Interface mutations in a nanobody against bacterial purine nucleoside phosphoramidase

Target, a bacterial purine nucleoside phosphoramidase: MGCLFCNIISGEIPSDKVYEDDSIYVFKDIDPQAPVHLLIIPKLHISSLDEVGEEHKELLSHILLKVKDFAEEFNLEKGYRLVVNTKEDGGQSVAHLHFHLLGGRSMQWPPG

Starting nanobody: EVKLVESGGGLVQPGGSLRLSCAASGRISSYASYGWYRQTPGKQRDLVAGIMSYGTTQYGDSVKGRFTISRDNTKNTVYLQMNSLKPEDTAVYYCAAFDYEPYTYEVTDYWGQGTQVTVSS

Computed backbone of the complex, before any changes:
């Protein structure tokens, strides 16, 4: 069993898919931390935000621009939070770059 | 030890129906998801249908509208209702469970031994 998220993208492991295109896959988190909790992941396996380079510029831009579309689709007009956990201190539990879109409630400060 | 046992396979004519069952025993977390897969000789296993811990389902394109996955938590059993069967549905069908560790989200997969479904006239 390799990367959990790569296996979800390929369909080897079931997921609650919300959106897919040529470069990204979006699905609901199995243990949601908010009324809306989406995972937005690149199809290309990148282990963390620290491994991103210039060649990923368009991919990252695409992801960030799509967040607005998902926020609209899921009725998050009062706001939402986008989180990228990076490595151990950032709380990254899966070594495949993923963005958490959290919404549907008031998001507290401090974040952790 | 987690054990998955499939049953309900067999020979059926095109247009017919079968219901597969997958009985799960042993310790599996409440986060686990389940899937039915099928494999023909010389090919990779393909996801036929999946069911999430909270009931959401996923289907392969070739079976959508014809197959229904469901789950009975009181019996620890996952079902695949297969309707309008076609010869191309002939395969060994496997049940799988994907059990997630809460804090790490590490996944452990468990597989049954498979049950043969043959659709022929």
């Amino acid at each position: 069993m390799g990367c959990l998220f790569c296996n979800i993208i390929s369909g080897e492991i079931p997921s609650d898919k919300v959106y897919e295109d040529d470069s990204i896959y979006v699905f609901k988190d199995i243990d949601p931390q908010a009324p809306v909790h989406l995972l937005i992941i690149p199809k290309l396996h990148i282990s963390s935000l620290d491994e991103v380079g210039e060649e990923h510029k368009e991919l990252l831009s695409h992801i960030l621009l799509k967040v607005k579309d998902f926020a609209e689709e899921f009725n998050l007009e009062k706001g939402y939070r986008l989180v990228v956990n990076t490595k151990e201190d950032g709380g990254q539990s899966v070594a495949h770059l993923h963005f958490h879109l959290l919404g549907g409630r008031s998001m507290q400060w401090p974040p952790g | 030890e987690v054990k998955l046992v499939e049953s309900g396979g067999g020979l059926v004519q095109p247009g017919g129906s079968l219901r597969l069952s997958c009985a799960a025993s042993g310790r599996i977390s409440s986060y686990a998801s389940y899937g039915w897969y099928r494999q023909t000789p010389g090919k990779q296993r393909d996801l036929v249908a999946g069911i999430m811990s909270y009931g959401t389902t996923q289907y392969g394109d070739s079976v959508k509208g014809r197959f229904t996955i469901s789950r009975d938590n009181t019996k620890n059993t996952v079902y695949l209702q297969m309707n309008s069967l076609k010869p191309e549905d002939t395969a060994v069908y496997y049940c799988a469970a994907f059990d997630y560790e809460p804090y790490t989200y590490e996944v452990t997969d468990y597989w049954g031994q498979g049950t043969q479904v043959t659709v022929s006239s």

The site consists mostly of target loops. One stretch runs from Gly11 to Asp16 and includes the nonpolar Ile13 and Pro14, while another places Ile30 between Asp29 and Asp31. Target Met1 and the helical Leu4 add hydrophobic surface. Residues are numbered sequentially along each chain, not by an antibody scheme. All structures here are computed, so every effect on binding is a prediction rather than a measurement.

The first mutant combines Gly50→Pro in CDR2 with Tyr105→Lys in CDR3. Binder Gly50 grazes target Pro14, and Tyr105 rests on target Ile30. With both mutations, the binder likely ranks below the starting design. No reliable pose emerges, and either a constrained backbone or the lost aromatic ring could be responsible.

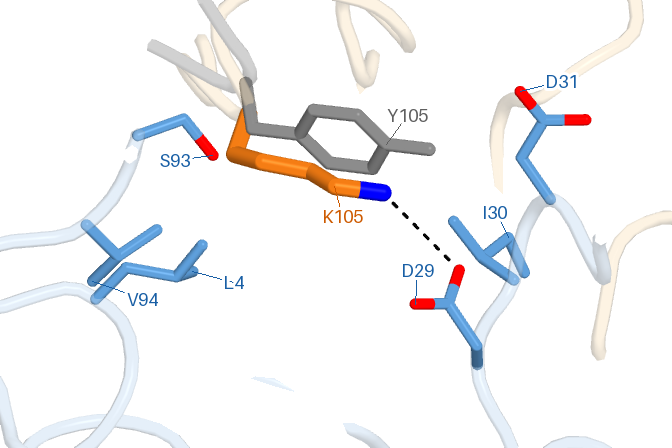
Tyr105→Lys near target Asp29, Ile30 and Val94, with the old side chain gray, the new one orange and target residues blue. These views use one predicted model apiece and draw its polar contacts as dashes; the text counts only contacts that most of the models share.

Asp109→Gly removes a CDR3 side chain that lies against target Met1. The binder ends up with about the same predicted binding, and the starting design is retained. Glycine makes no lasting contact, suggesting that the aspartate contributes little.

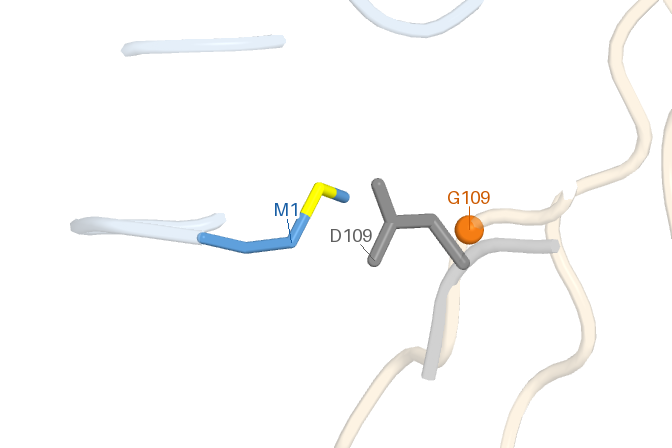
Asp109→Gly beside target Met1.

Tyr54→Leu alters a CDR2 residue in light contact with target Asp16, Lys28, Asp29 and Ile30. Modelling suggests much poorer binding. The mutant cannot be placed with confidence, but a branched aliphatic group may be a poor substitute for a polar ring beside this largely charged patch.

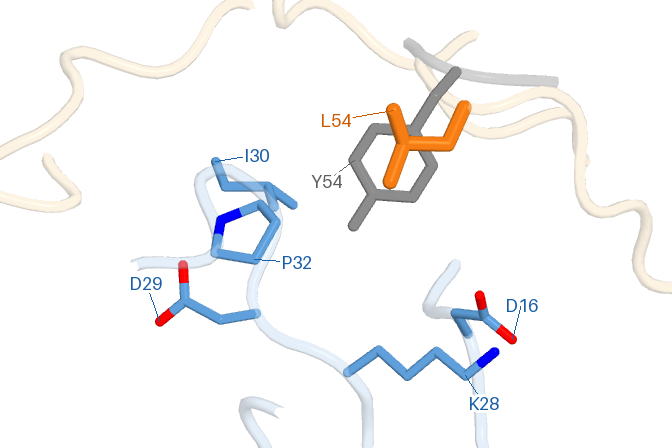
Tyr54→Leu near target Asp16, Lys28, Asp29 and Ile30.

Phe98→Trp enlarges a CDR3 ring that sits on target Met1, Ile13 and Pro14. The result is likely a far better binder and becomes the best design so far. Tryptophan meets the same three residues, so the gain probably reflects fuller coverage of this hydrophobic patch by the broader indole.

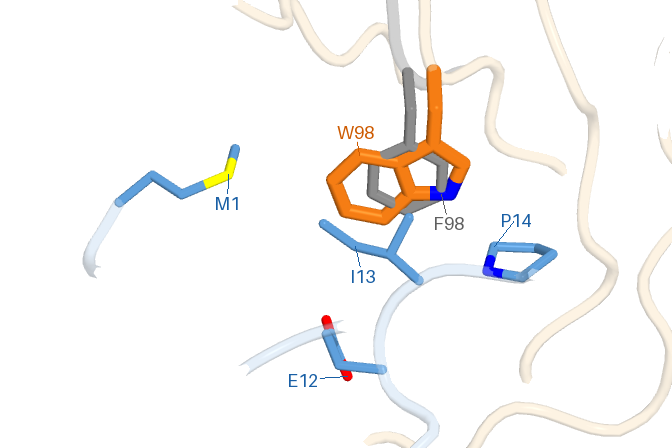
Phe98→Trp with target Met1, Glu12, Ile13 and Pro14.

On the Trp98 background, Gly50→Glu adds a charged side chain where the binder only brushes target Pro14. The variant shows much poorer predicted binding. Glu50 presses on Pro14 and binder Tyr100 and Pro102 gain contacts, but framework Tyr37 loses its hydrogen bond to the target Glu12 backbone. Binder Leu47 and Tyr54 also leave target Pro14 and Ile30, respectively. The interface apparently has to shift to accommodate the carboxylate.

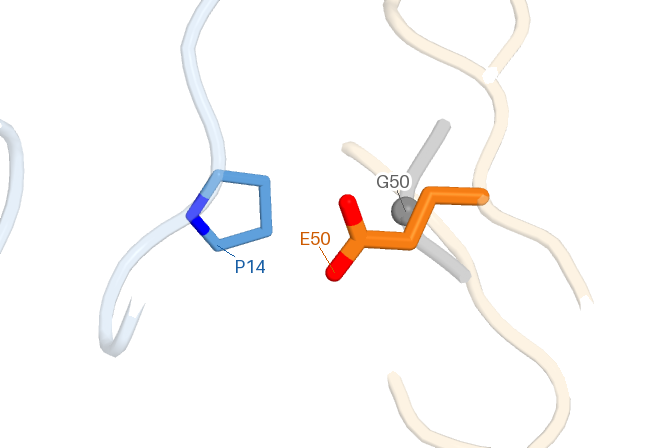
Gly50→Glu beside target Pro14.

Tyr100→Gly removes the CDR3 ring that spans target Leu4 and Ile30. Following this mutation, the complex is predicted to be far less stable. No dependable structure is obtained; lost hydrophobic packing and a more flexible loop are both plausible causes.

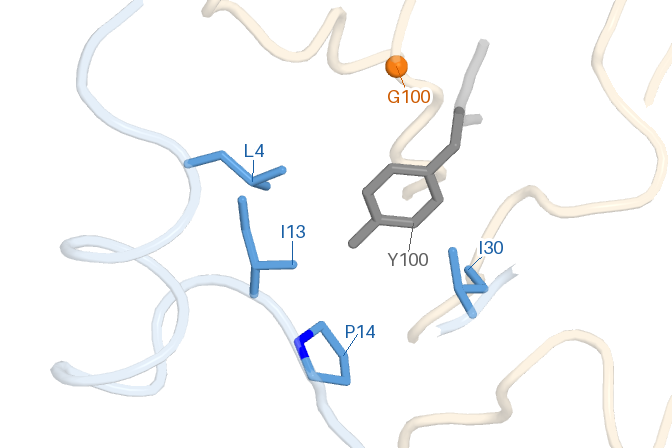
Tyr100→Gly with target Leu4, Ile13, Pro14 and Ile30.

Tyr34→Lys changes a CDR1 residue in marginal contact with target Pro14. With lysine here, the binder likely ranks far below the best design so far. Its placement is uncertain, and so slight a contact does not explain the loss. The tyrosine may instead support the neighbouring binding loops.

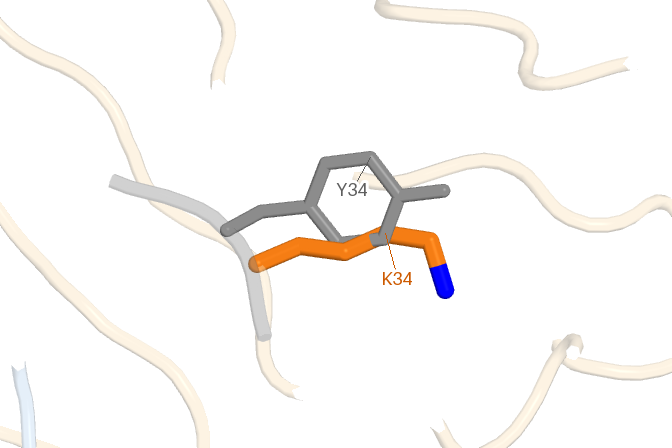
Tyr34→Lys, with no target residue close enough to be drawn.

Ser33→Val, also in CDR1, replaces a small polar residue that just reaches target Pro14. The binder ends up binding better in the prediction, and Val33 is carried forward with Trp98. Valine packs against target Pro14 and Ile30, plausibly because its methyl groups suit these nonpolar neighbours better than a hydroxyl does. Binder Tyr54 also gains a hydrogen bond to target Asp16, while Trp98 eases off Pro14.

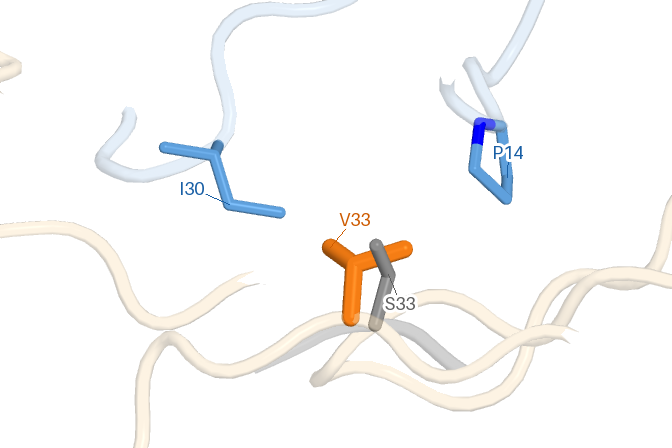
Ser33→Val with target Pro14 and Ile30.

Trp98→Asn puts a small amide in place of the indole that now covers target Met1 and Ile13. The calculation suggests much poorer binding. It yields no trustworthy pose, but asparagine is probably too short and too polar for this patch.

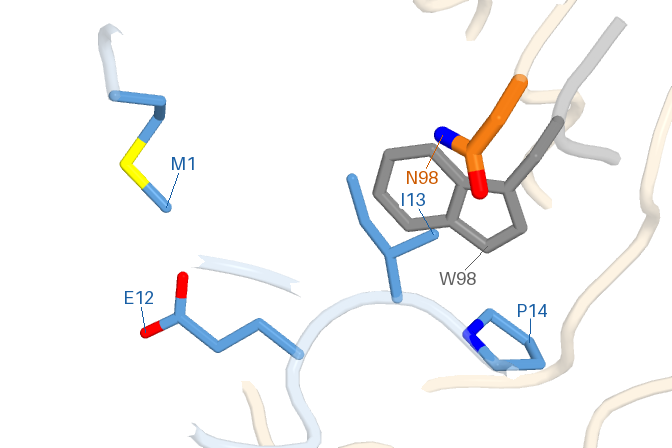
Trp98→Asn with target Met1, Glu12, Ile13 and Pro14.

Met52→Phe and Tyr54→Thr are made together in CDR2. Met52 lies along target Pro14, Ser15 and Asp16, and Tyr54 hydrogen-bonds to Asp16. This mutant is likely a far poorer binder than the best design so far. Phe52 keeps the same partners and binder Gln58 and Trp98 pick up Pro14, but Thr54 has no stable contact. Losing the ring at 54 would fit the leucine result, although the two mutations cannot be separated.

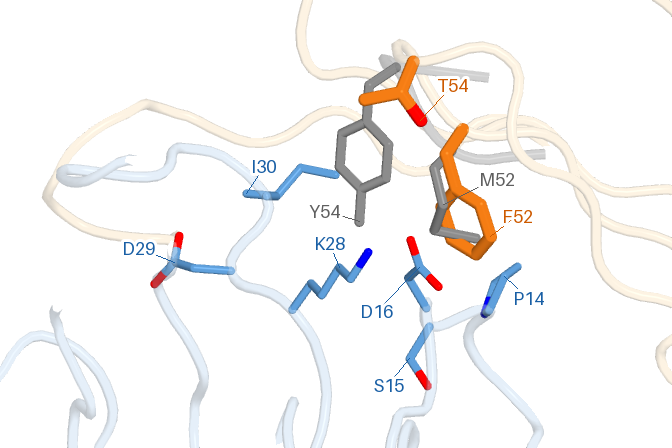
Met52→Phe and Tyr54→Thr near target Pro14, Ser15, Asp16 and Lys28.

Val107→Leu lengthens a CDR3 side chain that now only skims target Met1 and Leu4. The variant shows poorer predicted binding. Leucine also reaches target Ile13 but packs firmly on none of the three, and binder Tyr54 moves from target Asp16 to Pro32. The extra bulk may nudge the binder out of its preferred position.

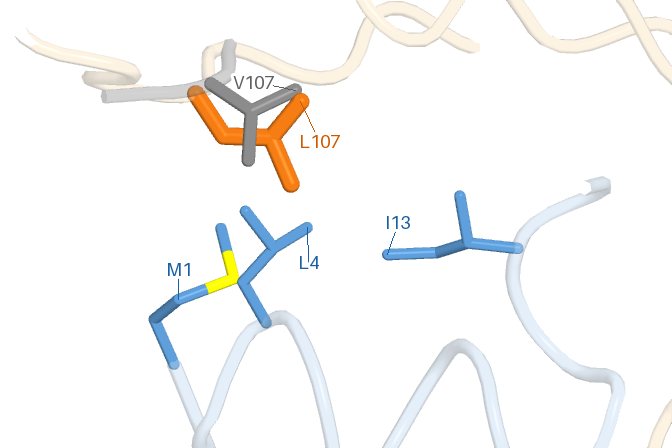
Val107→Leu with target Met1, Leu4 and Ile13.

Tyr31→Gly in CDR1 is paired with Tyr54→Phe, replacing residues that hydrogen-bond to target Asp31 and Asp16, respectively. Following these mutations, the modelled complex is far less stable. Gly31 only grazes target Ile30, Phe54 holds no steady contact, and binder Tyr105 leaves Ile30, although Trp98 regains target Pro14. Removing both links to the aspartates may be costly, but the share of each mutation is unknown.

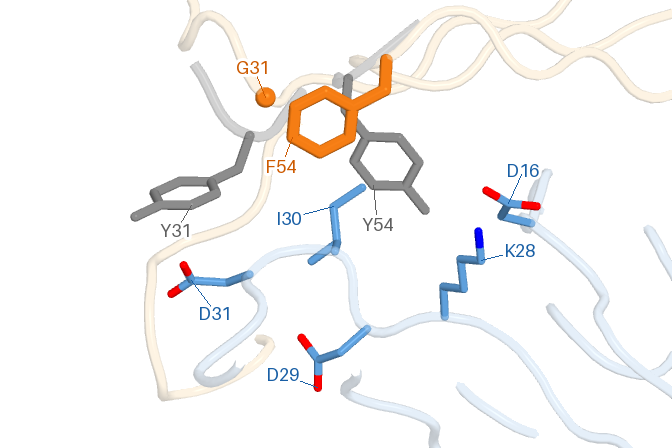
Tyr31→Gly and Tyr54→Phe near target Asp16, Ile30 and Asp31.

Tyr54→His alone exchanges the ring bonded to target Asp16 for a smaller one. With histidine, the binder likely ranks alongside the best design so far, which keeps Tyr54. His54 makes no persistent contact, so the Asp16 hydrogen bond appears dispensable. A flat ring with some polarity, which leucine, threonine and phenylalanine do not offer, may matter more.

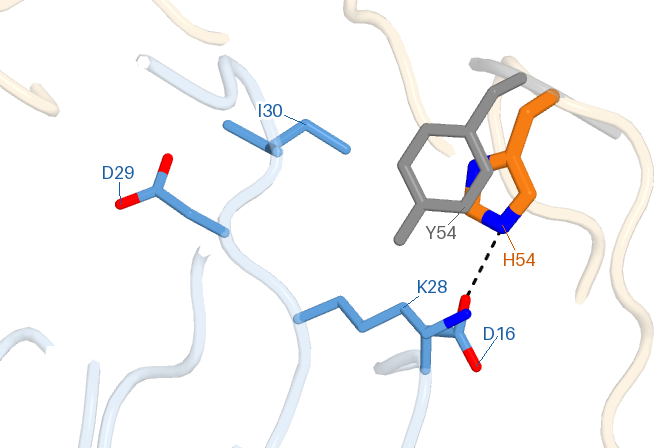
Tyr54→His near target Asp16, Lys28, Asp29 and Ile30.

Asp109→Phe introduces a large ring where the aspartate now makes only glancing contact with target Met1. The binder ends up with much weaker predicted binding. Phe109 settles on Met1 and binder Trp98 regains target Pro14, so the contacts do not explain the result. Since glycine is tolerated in the starting design, the added bulk is a likelier cause than the lost charge.

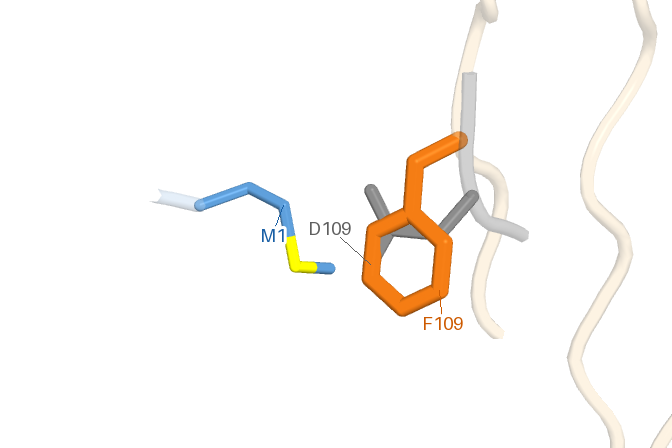
Asp109→Phe beside target Met1.

Trp98→Met substitutes a flexible hydrophobic chain for the indole on target Met1 and Ile13. Modelling suggests much poorer binding. Met98 scarcely reaches Ile13, and binder Tyr54 loses its bond to target Asp16, while Val107 gains packing on target Leu4. Together with the phenylalanine and asparagine results, this implies that position 98 needs a broad, rigid surface as well as hydrophobicity.

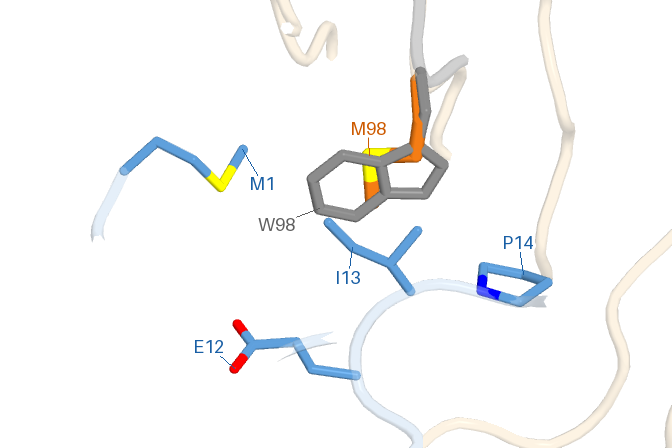
Trp98→Met with target Met1, Glu12, Ile13 and Pro14.

Thr56→Ala in CDR2 is combined with Tyr103→Gly in CDR3. Thr56 rests on target Asp16, and Tyr103 lightly touches target Ser93. The mutant is likely a better binder than the best design so far, and both mutations are kept. Ala56 still meets Asp16, Gly103 brushes target Asp31, and binder Trp98 regains target Pro14. Binder Tyr105 trades target Ile30 for Leu39. The smaller residues may let the loops settle more closely, though neither mutation can be credited alone.

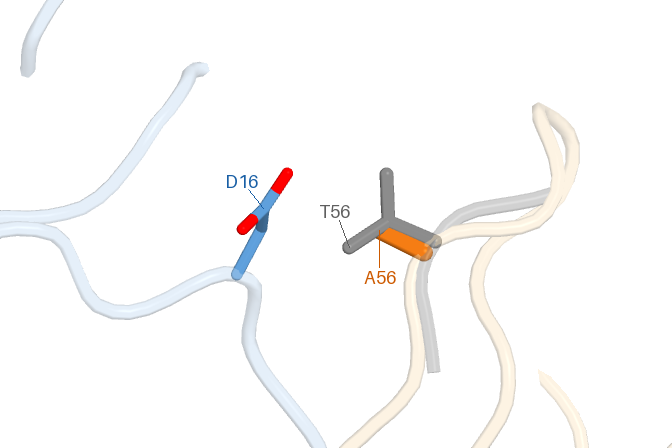
Thr56→Ala beside target Asp16.

The best design overall carries Ser33→Val, Thr56→Ala, Phe98→Trp and Tyr103→Gly. It is predicted to bind far better than the starting nanobody, and its interface is modelled with confidence.

Final sequence: EVKLVESGGGLVQPGGSLRLSCAASGRISSYAVYGWYRQTPGKQRDLVAGIMSYGATQYGDSVKGRFTISRDNTKNTVYLQMNSLKPEDTAVYYCAAWDYEPGTYEVTDYWGQGTQVTVSS

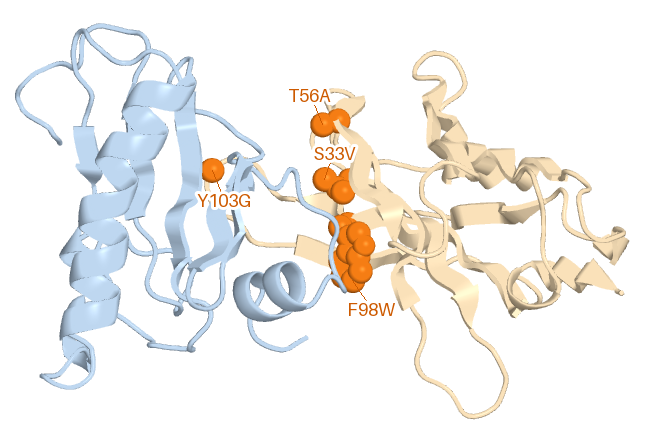
The final complex, with the target pale blue, the binder pale orange and side chains that differ from the start as orange spheres.

Against this target, the predictions favor a binder that covers the nonpolar surface closely. Trp98 supplies a broad ring for target Met1, Ile13 and Pro14, Tyr100 spans target Leu4 and Ile30, and the small hydrophobic Val33 bridges Pro14 and Ile30. Binder Leu47 and Met52 also flank Pro14. Around this core, binder Tyr31, Tyr54 and Tyr105 hydrogen-bond to target Asp31, Asp16 and Asp29, respectively, while binder Tyr37 and Gln58 engage the backbone of target Glu12 and Ser15. Of these polar positions, only 54 is varied alone, and it appears to prefer a polar aromatic residue, either tyrosine or histidine.

The predictions also favor keeping binder Tyr34, Gly50 and Val107, and using small residues at 56 and 103 as a pair. They disfavor shrinking the aromatic residues at 98 and 100, placing glutamate at 50, and adding bulk at 107 or 109, even where the larger side chain touches more of the target.